# Side-chain swaps in a minibinder against a Nocardia DUF6188 family protein

The target was a DUF6188 family protein from Nocardia.

Target sequence: MPISKGSILTELEDRWILPLRGQSVMSTTRRDNVIELTTDEGCMITVDMAALLSPGHATKSDPDRRPLITWDASVVEEAVCARIISSVGFKSGTLRVKFENGWTLLARKDDATASVRFGDDSLWRQTPSGGVLD

Starting binder sequence: NEEEELKKLKAEEDDEESKDLVEAVLKIKKNGGKYEGPDDKEYDFETVKKKIEEYAKKGNFEAIKKLLKFL

In silico complex, binder last:
Amino acid sequence: MPISKGSILTELEDRWILPLRGQSVMSTTRRDNVIELTTDEGCMITVDMAALLSPGHATKSDPDRRPLITWDASVVEEAVCARIISSVGFKSGTLRVKFENGWTLLARKDDATASVRFGDDSLWRQTPSGGVLD
Amino acid sequence: NEEEELKKLKAEEDDEESKDLVEAVLKIKKNGGKYEGPDDKEYDFETVKKKIEEYAKKGNFEAIKKLLKFL
């Protein structure tokens, strides 16, 4: 059996390191204005299509950082259907996921909704006041 | 020389949180004490230093301990 959710969760002053490292996103589903990424261990990452995607670090200075909705759907799938090397839920409400292929997904609190769950259990989600672990 | 050492440290790290902090040190030294974090907030030198010290206490962050000599 894979390691259960929360067994390798690390809390830092401003963020939680979510236990998704090493999982591979196997499929994506688009509904309404969100995309759902499903991993090989049953985790689901849901972000608003206004979330930013970048072939690099997704910083403000990155010229290719732009909303998911502005990328071709096939590019999005190739970028995010990959092994996760980092998943961070910030206490400020930002979600950042980095993939082995170099792409970064960034859902900022003011721009895009975001949540991470294992099955029906929430791991992390945005609220109006920030990110919560529940 | 210092910049090159930091770039090598970043390139050799497998841990993305450690890479974030190496990048912060690089930007602090290059931009006069300012770092723009992944939440698009601007952090000053003292804040980045405190983060590095916190991460060094929290566990297995050997690369973070090496960053202390560059502060």

All structures and binding changes described here came from computer evaluation of predicted interfaces, and none was measured.

## Design 1: p.Glu16Phe and p.Tyr55Val

Binder Glu16, in helix 2, lay against target Ile85 and Ser86 and formed a salt bridge with Lys98. Binder Tyr55, in helix 3, rested on target Leu12. With both swapped, predicted binding was weaker, and the starting design remained the running best.

The variant could not be placed reliably on the target, so its contacts were unknown. Removing a charge pair and shrinking a hydrophobic contact could each have contributed.

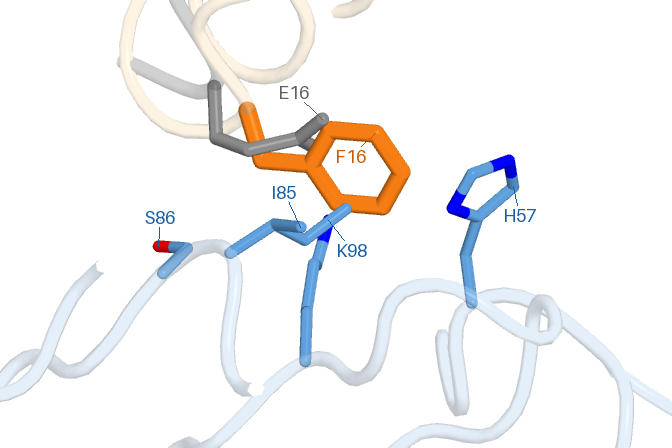
Binder swap p.Glu16Phe near target Ile85, Ser86 and Lys98, with the old side chain gray, the new one orange and target residues blue. Only one of the repeated predictions is pictured each time, with dashes for its possible hydrogen bonds; the description keeps to bonds found in a majority of the models.

## Design 2: p.Glu16Arg and p.Glu54Lys

These swaps reversed the charges of binder Glu16, the partner of target Lys98, and binder Glu54, which hydrogen bonded to the backbone of target Glu13 despite their like charges. The modelled interface deteriorated relative to the start.

No trustworthy pose emerged. Lysine might have suited the acidic Glu13, but arginine would have faced the positive Lys98, a plausible source of repulsion.

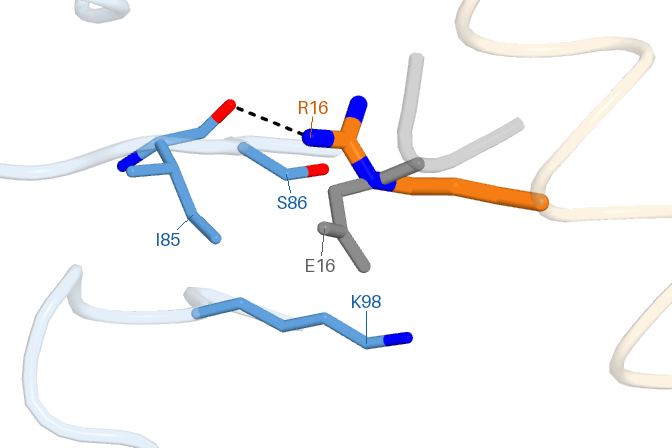
Binder swap p.Glu16Arg beside target Ile85, Ser86 and Lys98.

## Design 3: p.Glu17Phe and p.Tyr55Trp

Binder Glu17 formed salt bridges with target Arg15 and Arg96 and touched Ile17, while binder Tyr55 covered target Leu12. This pair of aromatic swaps gave weaker predicted binding than the running best.

The binder's position became uncertain. Phenylalanine cannot replace a carboxylate's attraction to arginines, and tryptophan may have been too bulky, but the effects could not be separated.

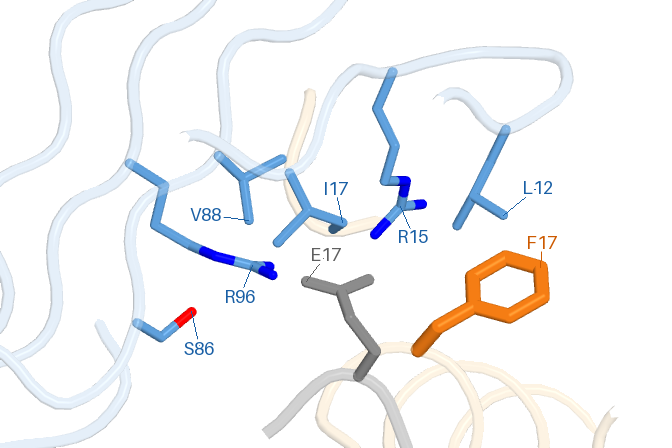
Binder swap p.Glu17Phe among target Arg15, Ile17 and Arg96.

## Design 4: p.Glu17Tyr and p.Asp20Trp

Binder Glu17 and Asp20 sat a helical turn apart, the first pairing with target Arg15 and Arg96, the second with Arg96 and Lys98. Predicted binding weakened when they were replaced, and neither swap was kept.

There was no dependable pose to inspect. Helix 2 had probably lost too much of the negative charge that matched these basic target strands.

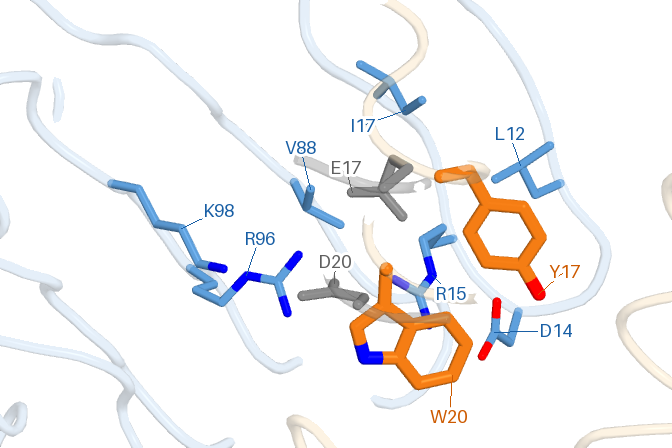
Binder swaps p.Glu17Tyr and p.Asp20Trp with target Arg15, Arg96 and Lys98.

## Design 5: p.Glu17Asp and p.Asp40Gly

One swap shortened binder Glu17, the partner of target Arg15 and Arg96. The other removed the side chain of binder Asp40, in strand 2, which touched target Lys60 and paired with Arg65 and Arg108. The result was a poorer modelled interface than the start.

The docking was unresolved. Glycine would have given up the salt bridges and may have loosened the strand, though a cost from the shorter acid could not be excluded.

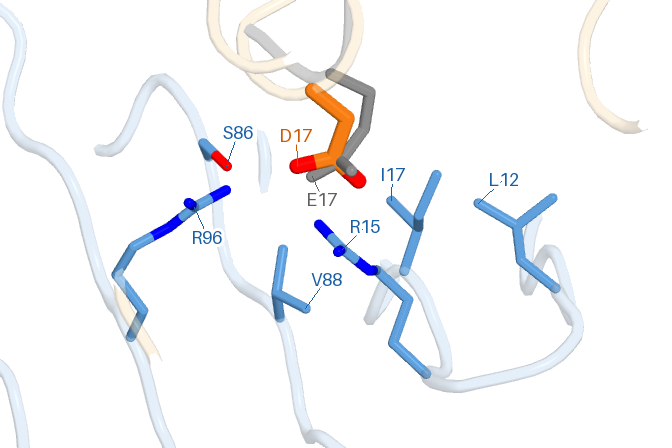
Binder swap p.Glu17Asp, overlaid on the earlier design's pose, near target Arg15, Ile17 and Arg96.

## Design 6: p.Asp14His and p.Asp40Asn

Binder Asp14, in a loop, used its backbone to hydrogen bond with target Arg21, and binder Asp40 paired with target Arg65 and Arg108. Predicted binding was essentially unchanged, so the start stayed the running best.

In a shifted pose, binder His14 only grazed target Arg21, and binder Asn40 leaned on target Arg108. Helix 2 lost salt bridges to target Arg96 and Lys98, while binder Glu17 reached target Leu12 and binder Lys41 reached target Ser92. The new packing may have offset the losses.

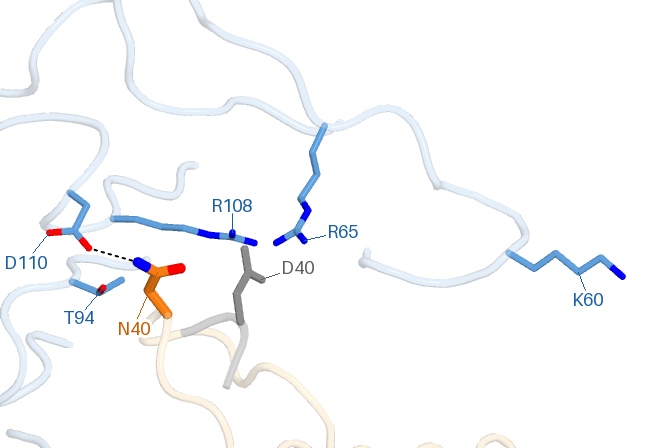
Binder swap p.Asp40Asn near target Lys60, Arg65 and Arg108.

## Design 7: p.Pro38Asp and p.Asp40Glu

Binder Pro38, in the loop before strand 2, rested on target Phe90, and binder Asp40 contacted target Lys60, Arg65 and Arg108. Predicted binding became much stronger, and this design took over as the running best.

Binder Asp38 formed salt bridges with target Arg65 and Arg96 and nestled against Phe90 and Leu106. Binder Glu40 still paired with target Arg108, although near the acidic Asp110. Elsewhere, binder Glu17 lost its bridge to Arg96, and binder Asp39 came close to target Asp14. An extra acid between the arginines likely outweighed these costs, but neither swap was tested alone.

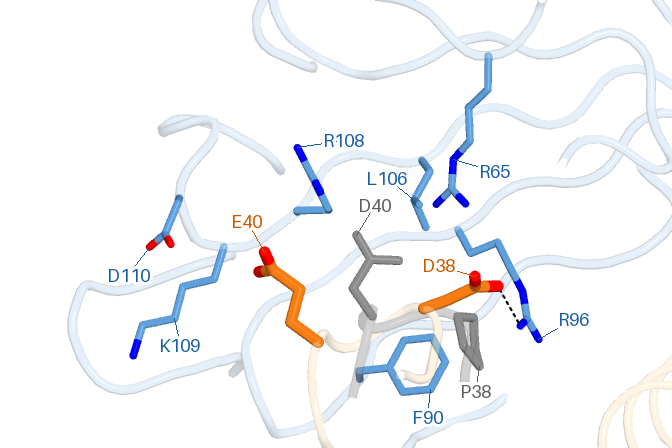
Binder swaps p.Pro38Asp and p.Asp40Glu with target Arg65, Phe90, Arg96 and Arg108.

## Design 8: p.Thr47Ile and p.Glu54Gln

In helix 3 of the new running best, binder Thr47 had no lasting target contact, while binder Glu54 touched target Leu12 and Glu13 and bonded to the Glu13 backbone. The modelled interface deteriorated sharply, and the pair was dropped.

Binder Ile47 made no stable contact either. Binder Gln54 still touched Glu13 but lacked the hydrogen bond and the Leu12 contact. Those small differences did not readily explain so large a decline.

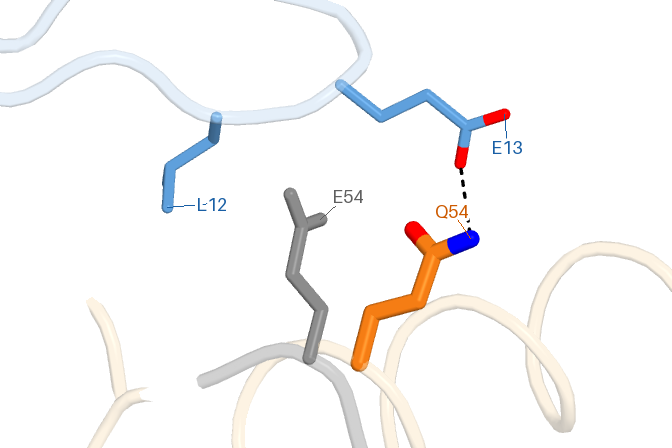
Binder swap p.Glu54Gln beside target Leu12 and Glu13.

## Design 9: p.Lys10Trp and p.Asp20Thr

Binder Lys10, in helix 1, made no consistent contact, whereas binder Asp20 now formed salt bridges with target Arg15, Arg96 and Lys98. Predicted binding fell far below that of the running best.

No reliable complex was obtained. Neutral threonine could not have kept those bridges and is a poor helix former, which made it the likelier cause, although the tryptophan may also have mattered.

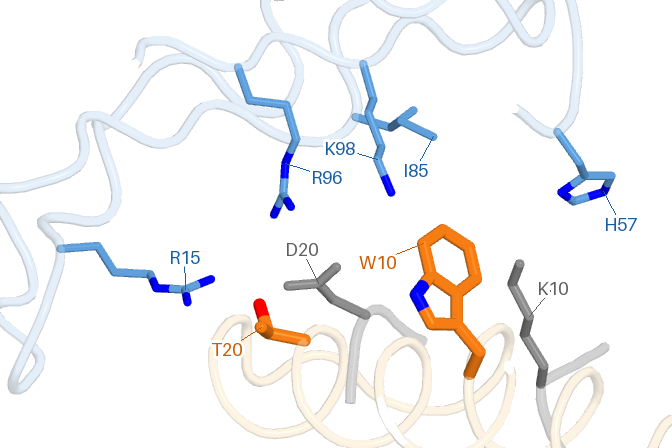
Binder swaps p.Asp20Thr and p.Lys10Trp, shown with target Arg15, Arg96 and Lys98.

## Design 10: p.Glu40Tyr and p.Lys41Tyr

On strand 2, binder Glu40 paired with target Arg108, and binder Lys41 brushed target Ser92. Tyrosines at both positions made predicted binding much weaker, leaving the running best in place.

The binder adopted a different pose, in which its Tyr40 had no persistent partner and its Tyr41 hydrogen bonded to target Arg21. The earlier arrangement may have depended on the charge pair or lacked room for the rings.

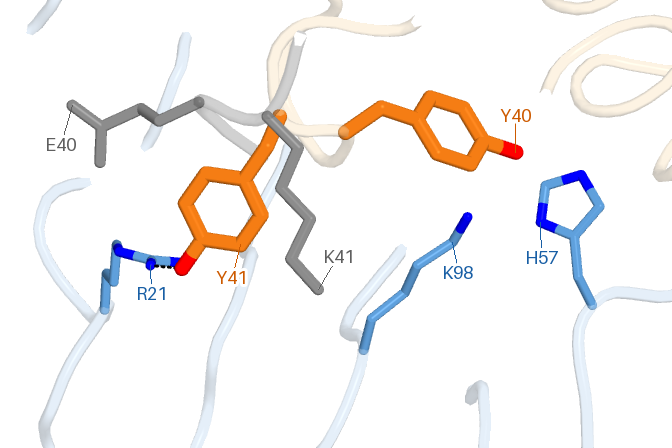
Binder swaps p.Glu40Tyr and p.Lys41Tyr, with the old binder overlaid on the new pose, near target Arg21, His57 and Lys98.

## Design 11: p.Asp20Asn and p.Glu54Phe

Binder Asp20 engaged target Arg15, Arg96 and Lys98, and binder Glu54 bonded to the backbone of target Glu13. Swapping them caused a large deterioration in the modelled interface, and neither change was carried forward.

The binding geometry could not be established. Asparagine keeps roughly the shape of aspartate, so the result was consistent with a need for charge at binder position 20. However, phenylalanine also removed any side-chain hydrogen bonding at position 54.

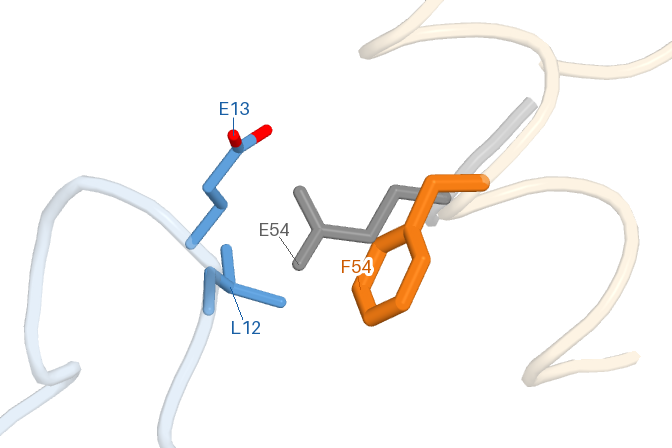
Binder swap p.Glu54Phe, overlaid on the earlier design's pose, beside target Leu12 and Glu13.

## Design 12: p.Asp38Glu and p.Asp39Asn

Binder Asp38 bridged target Arg65 and Arg96, and its neighbour Asp39 touched target Phe90 while lying near target Asp14. Compared with the running best, predicted binding was far weaker.

The variant had no well-defined placement. Glutamate preserved the charge at position 38, so its extra length may have spoiled the fit. Alternatively, the loop may have needed aspartate at position 39.

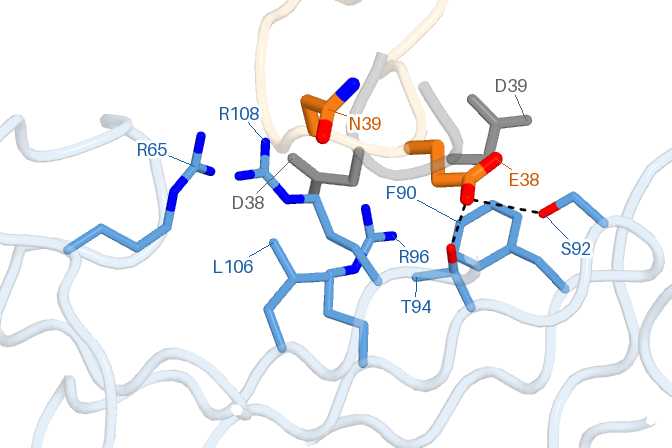
Binder swaps p.Asp38Glu and p.Asp39Asn among target Arg65, Phe90, Ser92 and Arg96.

## Design 13: p.Lys51Thr and p.Glu54Gln

Binder Lys51, in helix 3, formed a salt bridge with target Asp14 but sat near the positive Arg15. Binder Glu54 lay against target Leu12 and the negative Glu13. The modelled interface improved, making this the running best.

Binder Thr51 settled onto Leu12, and binder Gln54 kept the packing and backbone bond while adding a hydrogen bond to the Glu13 side chain. Binder Asp39 gained contacts with target Ser92 and Thr94, and binder Tyr43 with target Asp14, although binder Lys58 let go of target Glu11 and Leu12.

Relief of like-charge repulsion was a reasonable explanation. Since p.Glu54Gln had also appeared in design 8, its companion swap evidently mattered.

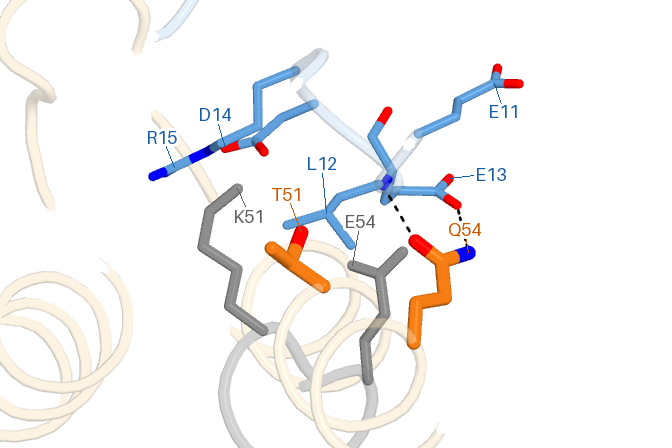
Binder swaps p.Lys51Thr and p.Glu54Gln along target Leu12, Glu13, Asp14 and Arg15.

## Design 14: p.Leu21Trp and p.Asp38Asn

Binder Leu21, in helix 2, only skimmed target Arg15. Binder Asp38 paired with target Arg65 and Arg96, and its backbone bonded to Arg108. Predicted binding weakened, so design 13 remained the running best.

Binder Trp21 lay against Arg15, while binder Asn38 hydrogen bonded to target Arg96 and the His57 backbone. Binder Glu40 picked up Arg65, but binder Asp20 lost target Lys98. Neutral hydrogen bonds probably substituted poorly for the salt bridges of Asp38, and the tryptophan may have disturbed helix 2.

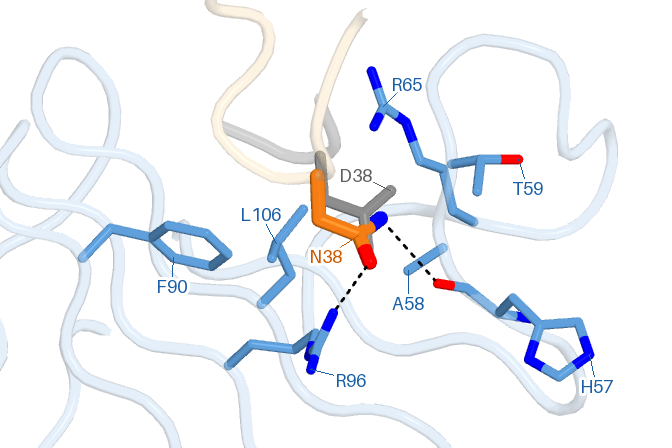
Binder swap p.Asp38Asn near target His57, Arg65, Phe90 and Arg96.

## Design 15: p.Asp39Arg and p.Glu40Asp

Binder Asp39 hydrogen bonded to target Ser92 and touched Phe90 and Thr94, while binder Glu40 paired with target Arg108. The modelled interface deteriorated, and both swaps were discarded.

Binder Arg39 retained only Phe90, and binder Asp40 bonded to Thr94 instead of Arg108. Losing the Ser92 bond and the salt bridge apparently outweighed new hydrogen bonds from binder Tyr43 and Thr51 to target Asp14.

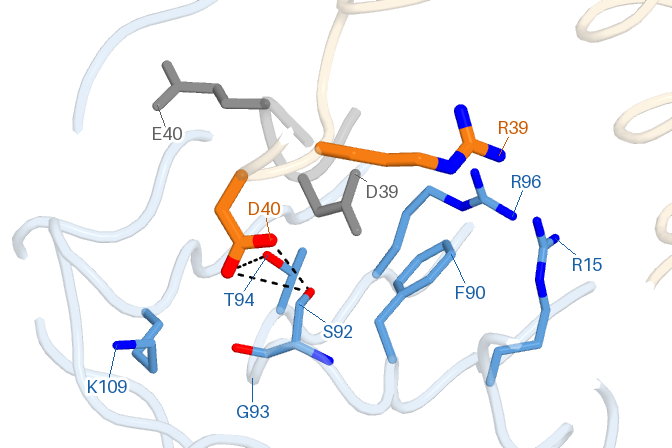
Binder swaps p.Asp39Arg and p.Glu40Asp with target Phe90, Ser92 and Thr94.

## Design 16: p.Glu17Asp and p.Glu40Arg

By now binder Glu17 touched target Ile17 and hydrogen bonded to Ser86. Binder Glu40 paired with target Arg108 but lay close to the acidic Asp111. Predicted binding was stronger with these swaps, and the design became the running best.

Binder Asp17 preserved the contacts of the glutamate. Binder Arg40 formed a salt bridge with Asp111 and stayed against Arg108 despite their shared charge. Binder Thr51 also gained a hydrogen bond to target Asp14, while binder Asp39 left target Phe90.

The new charge pairing may have helped, though it was not isolated. Unlike in design 5, p.Glu17Asp came with a position 40 side chain that could reach the target, and in a different background.

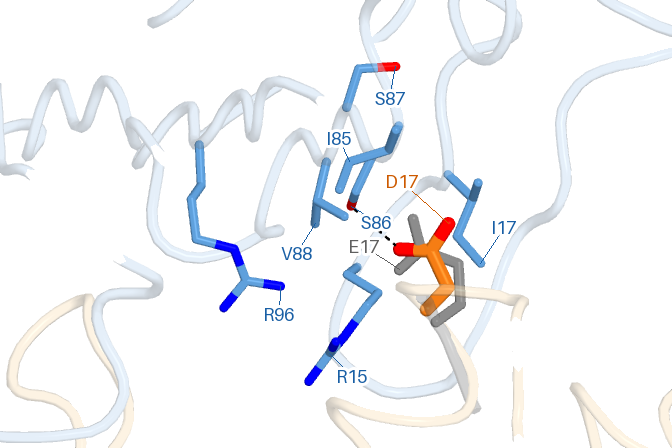
Binder swap p.Glu17Asp near target Arg15, Ile17, Ser86 and Arg96.

## Design 17: p.Leu26Ile and p.Thr47Ile

Binder Leu26, in helix 2, had no regular target contact, and binder Thr47 lightly touched target Glu13 and Asp14. Predicted binding dropped steeply, and the running best stood.

Neither isoleucine engaged the target steadily, yet the pose shifted. Binder Asp39 lost its packing against target Ser92, and binder Thr51 its bond to target Asp14. An indirect effect on the binder's fold was possible. Both designs containing p.Thr47Ile declined greatly, which cast suspicion on that swap without proving it responsible.

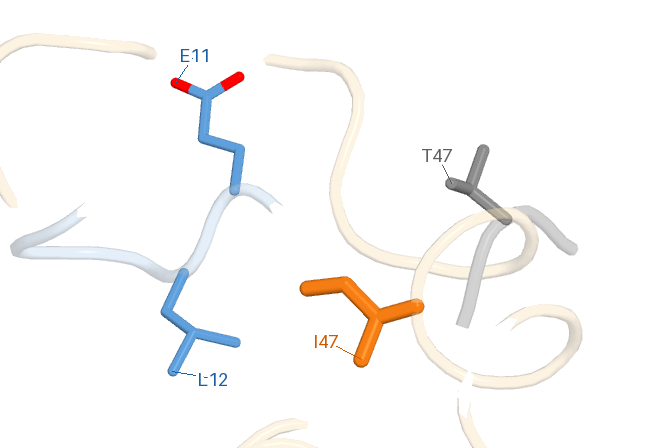
Binder swap p.Thr47Ile, with the old binder overlaid on the new pose, near target Glu11 and Leu12.

## The overall best and what this target wants

Design 16 was the overall best, with far stronger predicted binding than the start and a confidently modelled interface. Relative to the start, it carried p.Glu17Asp, p.Pro38Asp, p.Asp40Arg, p.Lys51Thr and p.Glu54Gln.

Final binder sequence: NEEEELKKLKAEEDDEDSKDLVEAVLKIKKNGGKYEGDDRKEYDFETVKKTIEQYAKKGNFEAIKKLLKFL

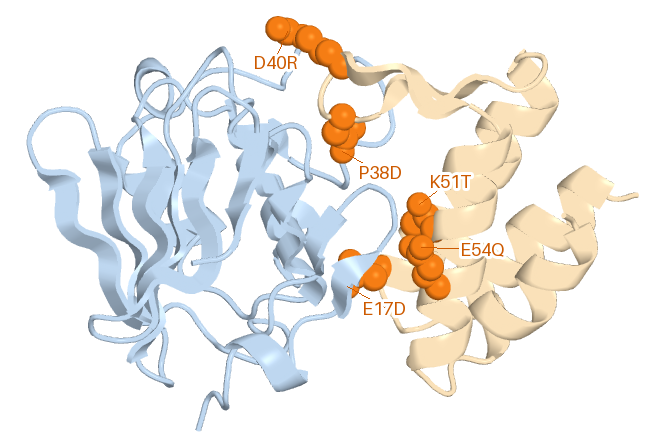
The final complex, with the target pale blue, the binder pale orange and side chains that differ from the start as orange spheres.

Because swaps always came in pairs, preferences at single positions remained inferences. Above all, the predictions favored binder acids facing the target's basic patch: Glu16 against target Lys98, Asp20 against target Arg15, Arg96 and Lys98, and Asp38 between target Arg65 and Arg96. They also favored an acid at binder position 17 near target Ser86, and aspartate at 39 near target Ser92. Binder position 40 did best with a long charged side chain, either glutamate for target Arg108 or arginine for target Asp111.

Along target Leu12, Glu13 and Asp14, the predictions favored neutral polar residues, threonine at binder position 51 and glutamine at 54, with binder Tyr55 covering target Leu12 and Ile17. They disfavored designs that removed the negative charge at binder positions 16, 17, 20, 38 or 39, lengthened Asp38, put tyrosines at 40 and 41, or placed isoleucine at 47.